# Minibinder variants against a Coprococcus zinc finger protein

The target is a treble clef zinc finger domain-containing protein from Coprococcus.

Target sequence: MPINCCPTCHGNYPARIIDVINGEADCPYCSGRKALPGKISFAALHPDLMEDWDFIANYCLVNPDEILDTYSQKVWWNCKRSSEHKYPLSPADKVFYQKRHRESCPYCKGRRRKKKFF

Starting binder sequence: SRRLRRAMLRELKERVRRDPGARRRALKVMRRHGMRASSIEEYFAELDRMERDSPERFEELMRLLMAAVQ

This is the structural model for those sequences.
């Protein structure tokens, strides 16, 4: 099967040329079906979230350059506020909390809101 | 990618500096793979050079180190 080069992301993928022309096959990276390490992956798309990634705990679980930001299995994160706070959360949920500007560390969640009732 | 390799190495160094058990296990792995140095900081400098000069060898060794330090 011939190797096609996506004109947008420059990733290589196998597909019959006729299938690409007819719209039966397309770039799996741009369509969000497969990670392209270094370009279209959780690590490539979210370098800011990688600051919280627990590299030691996650090393034997998953490669962040080989998953998408829709990956739904829990991984480990370091809390920015305390080096003692490590917590499990999927990359998909981590992105969700970031987009909503919500605290994702369970040890830090809700403490201010409960005390704001004075 | 080089950004990820350097981030992994930074985290390894911090863990080894803080945790004597992780330090012992990491040193054992590095010595078994032929590295010889007089201090932990010289071992780290060799890992920096390896990351730059031989990224495949670096990733192989880093896999073992990450497992050892958990």

Every structure and every effect on binding here is a computer prediction, not a measurement.

1. Problem: True or false: the swap M66W weakens predicted binding. Solution: True, it comes out weaker. M66, in the binder's fourth helix, rests against target I56 and Y59. With tryptophan there, the binder cannot be placed reliably, perhaps because the rigid rings do not fit where flexible methionine does. The starting design remains the template, the best design so far and the basis for the next candidate.

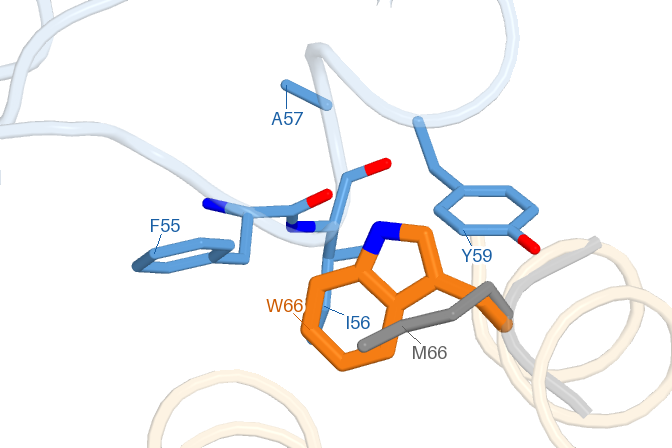
M66W laid onto the template's pose, with the old side chain gray, the new one orange, and target F55, I56, A57 and Y59 blue. These views use one predicted model apiece and draw its polar contacts as dashes; only those that persist from model to model count as bonds in the text.

2. Problem: Quick question: is L4Y predicted to bind the target better? Solution: No, it is predicted to bind worse. L4, in the binder's first helix, nestles against target A43, F55 and D65. Tyrosine leaves the binding arrangement uncertain, which suggests that this spot suits a compact, oily side chain better than a long ring with a polar tip.

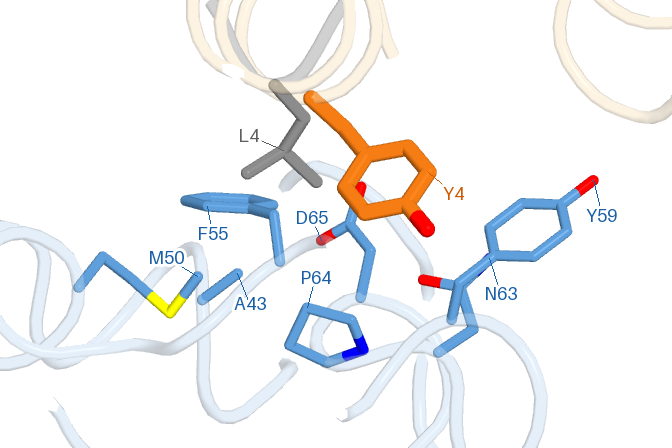
L4Y with nearby target residues, including A43, M50, F55 and D65.

3. Problem: Does R63F sacrifice modelled binding strength? Solution: No, modelled strength is about the same. Arginine in the binder's fourth helix leans on target Y59. Phenylalanine keeps that contact, and a backbone hydrogen bond to Y59 appears, but without clear benefit. The template keeps R63.

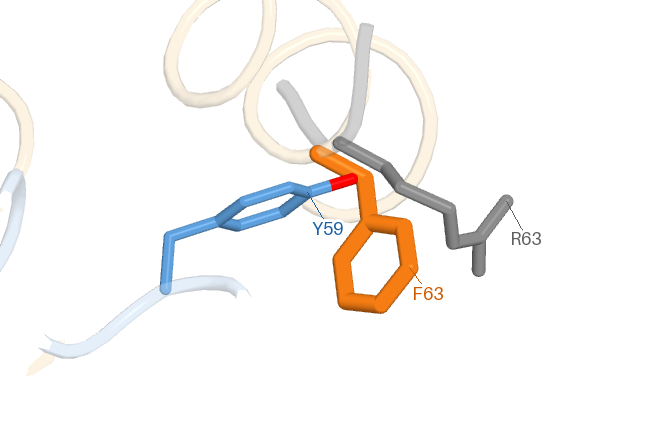
R63F with target Y59.

4. Problem: Should we worry that M66L might hurt predicted binding? Solution: Yes, binding is predicted to worsen. Methionine's contacts with target I56 and Y59 give way to a complex with no dependable arrangement. Leucine is hydrophobic and similar in size, so this result and the tryptophan one point to methionine's unbranched, flexible shape as the useful feature.

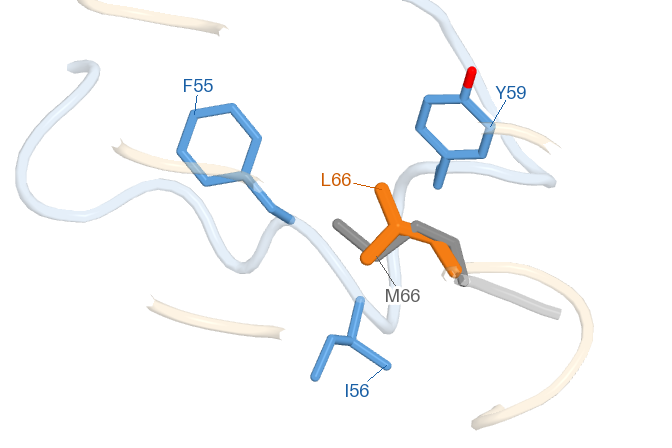
M66L with target F55, I56 and Y59.

5. Problem: True or false: R15A would boost computed affinity. Solution: False; computed affinity goes down. R15, in the binder's first helix, lies against target I56, and the alanine candidate has no clear placement. Arginine carries a long hydrocarbon stalk beneath its charge, and alanine is probably too short to cover I56 in the same way.

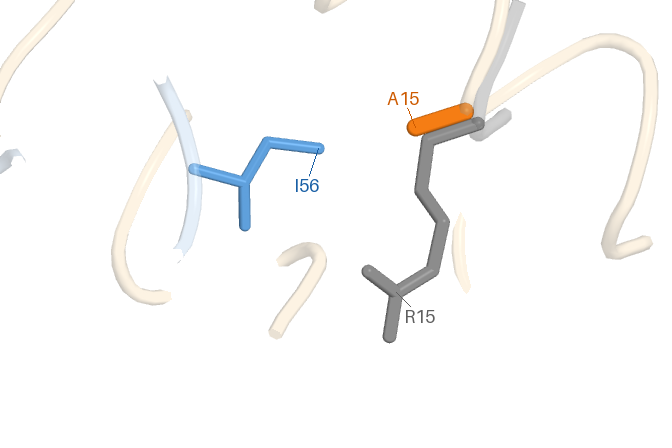
R15A with target I56.

6. Problem: Is A7L expected to make the binder hold the target better? Solution: Yes, predicted binding goes up sharply. Alanine in the binder's first helix touches only target F55, while leucine reaches M50 as well, plausibly burying more hydrophobic surface. A salt bridge also forms between binder R10 and target E51. This candidate becomes the template.

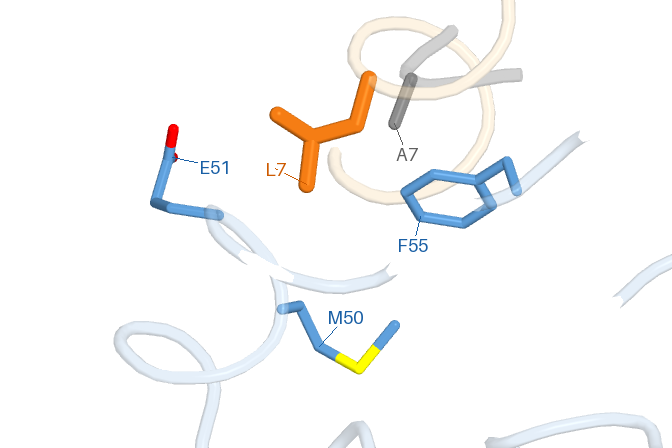
A7L with target M50, E51 and F55.

7. Problem: Does E11H give up predicted binding strength? Solution: Yes, predicted strength falls. In the template's first helix, E11 touches target D54, F55 and I56, and hydrogen bonds to N78 and the backbone of F55 and I56. Histidine keeps the F55 packing but trades those bonds for one to the backbone of target W53. Losing that network seems to outweigh any relief from removing a negative charge beside D54.

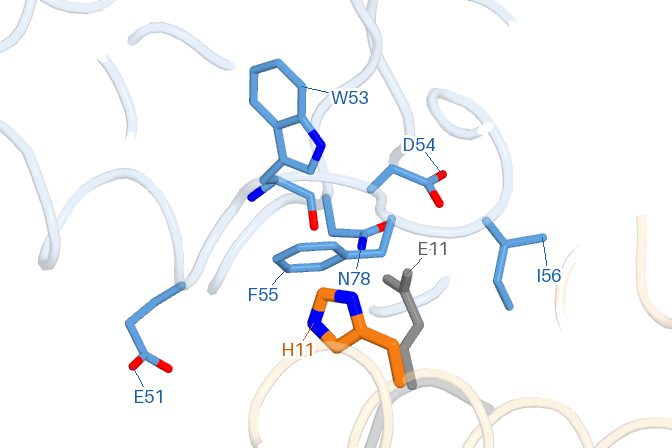
E11H with target E51, W53, D54, F55, I56 and N78.

8. Problem: Is there reason to fear that A67R spoils modelled binding? Solution: No, it seems to leave the prediction alone. Neither alanine nor arginine at this position in the binder's fourth helix makes lasting contact with the target. The swap is not carried forward.

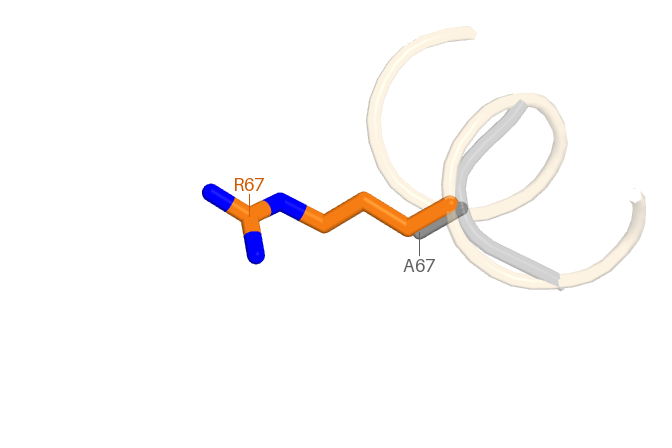
A67R, with no target residue close enough to be drawn.

9. Problem: True or false: R10H would raise predicted affinity. Solution: False; predicted affinity stays about level. R10, in the binder's first helix, forms a salt bridge with target E51, whereas histidine finds no consistent partner. The bridge appears dispensable in this setting, but with nothing gained, the template keeps arginine.

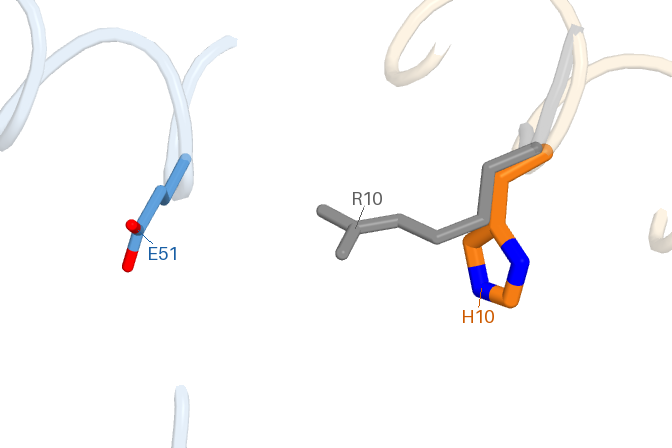
R10H with target E51.

10. Problem: True or false: R63A makes for a weaker predicted binder. Solution: False, it is predicted to be stronger. Alanine still touches target Y59, as arginine does, so the contacts do not explain the gain. Since bulky phenylalanine made little difference earlier, a small side chain may let the helix settle more comfortably. The template is now A7L+R63A.

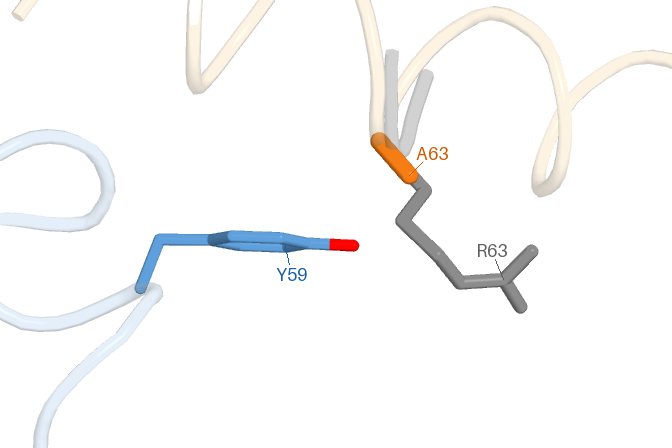
R63A with target Y59.

11. Problem: Quick question: does A67R improve computed binding on this template? Solution: Yes, computed binding goes up. Where alanine has no stable contact, arginine now lies against target Y59 and C60, although binder E11 stops packing against target I56. Only R63A separates this candidate from candidate 8, so removing the arginine one helical turn away may free up room or ease charge repulsion. A67R joins the template.

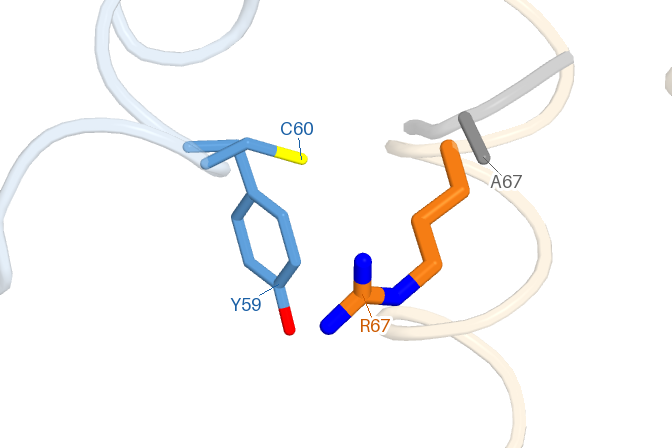
A67R with target Y59 and C60.

12. Problem: Does A63G sacrifice expected binding strength? Solution: No, expected strength is roughly preserved. Alanine sits against target Y59 and glycine only grazes it, while binder E11 regains its packing with target I56. This fits the idea that smallness matters more at binder position 63 than the contact itself. Alanine stays.

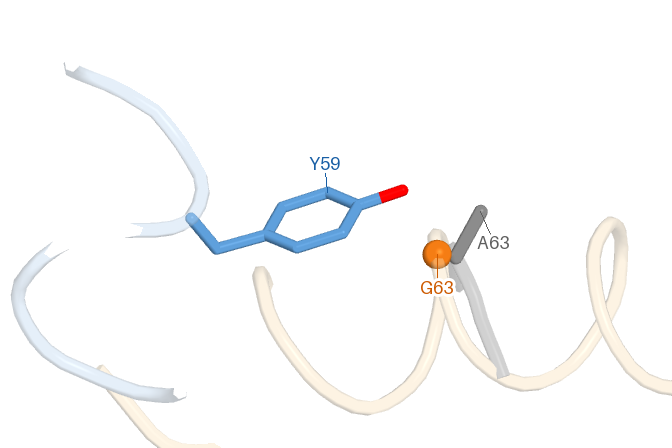
A63G with target Y59.

13. Problem: Should we be concerned about R18Y harming predicted binding? Solution: No, the prediction hardly moves. R18, in the binder's first helix, only brushes target S83, and tyrosine makes no persistent contact. The position seems too peripheral to matter much, and the template is unchanged.

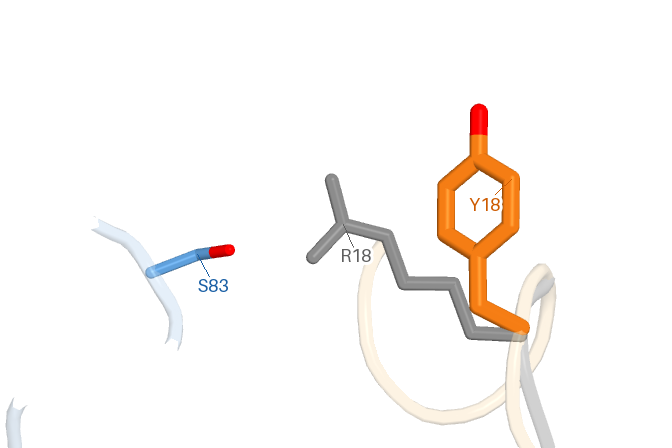
R18Y with target S83.

14. Problem: True or false: Q70Y would boost modelled affinity. Solution: False; modelled affinity drops steeply. Q70, in the loop that ends the binder, touches target I56 and hydrogen bonds to its backbone. With tyrosine, the binder has no trustworthy placement. The large ring probably cannot reproduce the fit and bonding geometry of glutamine's slim amide.

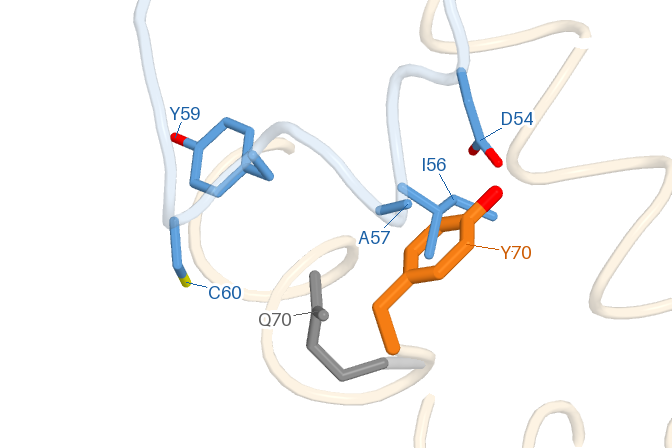
Q70Y laid onto the template's pose, with target D54, I56, A57, Y59 and C60.

15. Problem: True or false: L7A weakens computed binding. Solution: True, it is computed to be far weaker. Alanine keeps target F55 but no longer reaches M50. Binder L4 also loses M50, and binder R3 loses both its hydrogen bond to the backbone of target P47 and its salt bridge with target E51. Leucine appears to anchor this whole end of the first helix, and it stays.

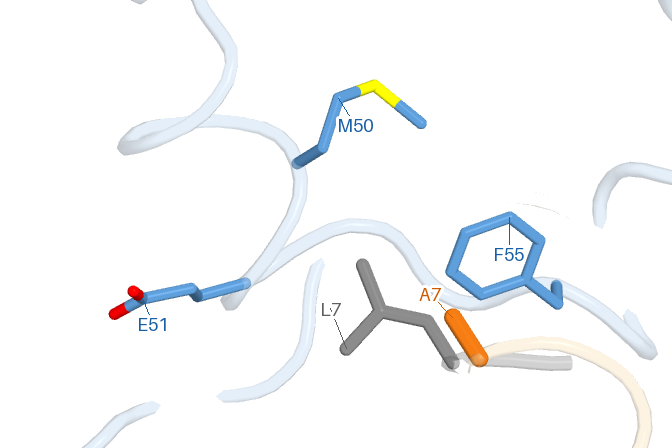
L7A with target M50, E51 and F55.

16. Problem: Is R10Y predicted to bind the target better? Solution: No, it is predicted to bind worse. Tyrosine gives up the salt bridge to target E51 and holds no contact in its place. Histidine lost the same bridge at no clear cost, so that loss alone does not explain the result. Tyrosine's bulk or the changed template may matter. R10 stays.

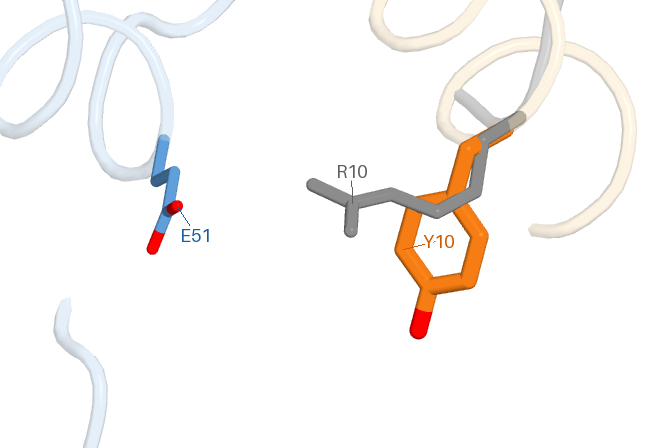
R10Y with target E51.

The best design overall is candidate 11, A7L+R63A+A67R, which is predicted to bind far better than the start and has a confidently modelled interface.

Final binder sequence: SRRLRRLMLRELKERVRRDPGARRRALKVMRRHGMRASSIEEYFAELDRMERDSPERFEELMALLMRAVQ

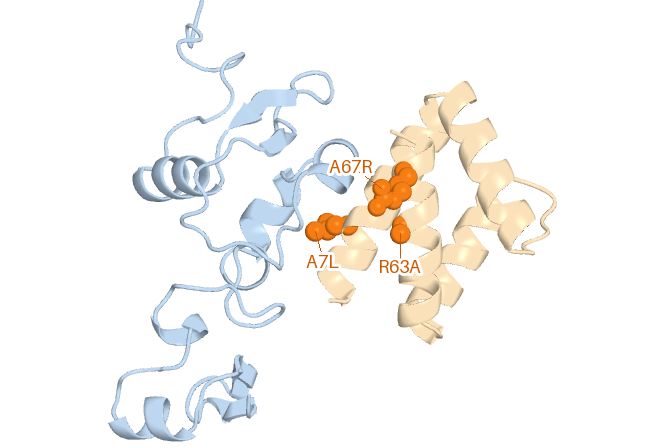
The whole final complex, with the target pale blue, the binder pale orange, and side chains that differ from the start as orange spheres.

The predictions favor a binder that covers the target's hydrophobic M50, F55, I56 and Y59 and adds well-placed hydrogen bonds. On the binder's first helix, that means leucines at 4 and 7 against target M50 and F55, glutamate at 11 to bond with the target backbone and N78, and a long side chain such as arginine at 15 over target I56. Binder R3 and R10 pair with target E51, though the evidence for needing the R10 bridge is mixed.

At the binder's other end, the predictions favor flexible methionine at 66 and a small residue at 63, together with arginine at 67 against target Y59 and C60. Binder V69 and Q70 both meet target I56, with the glutamine bonding to its backbone. The predictions argue against tyrosine at binder positions 4, 10 or 70, histidine at 11, tryptophan or leucine at 66, and alanine at 7 or 15.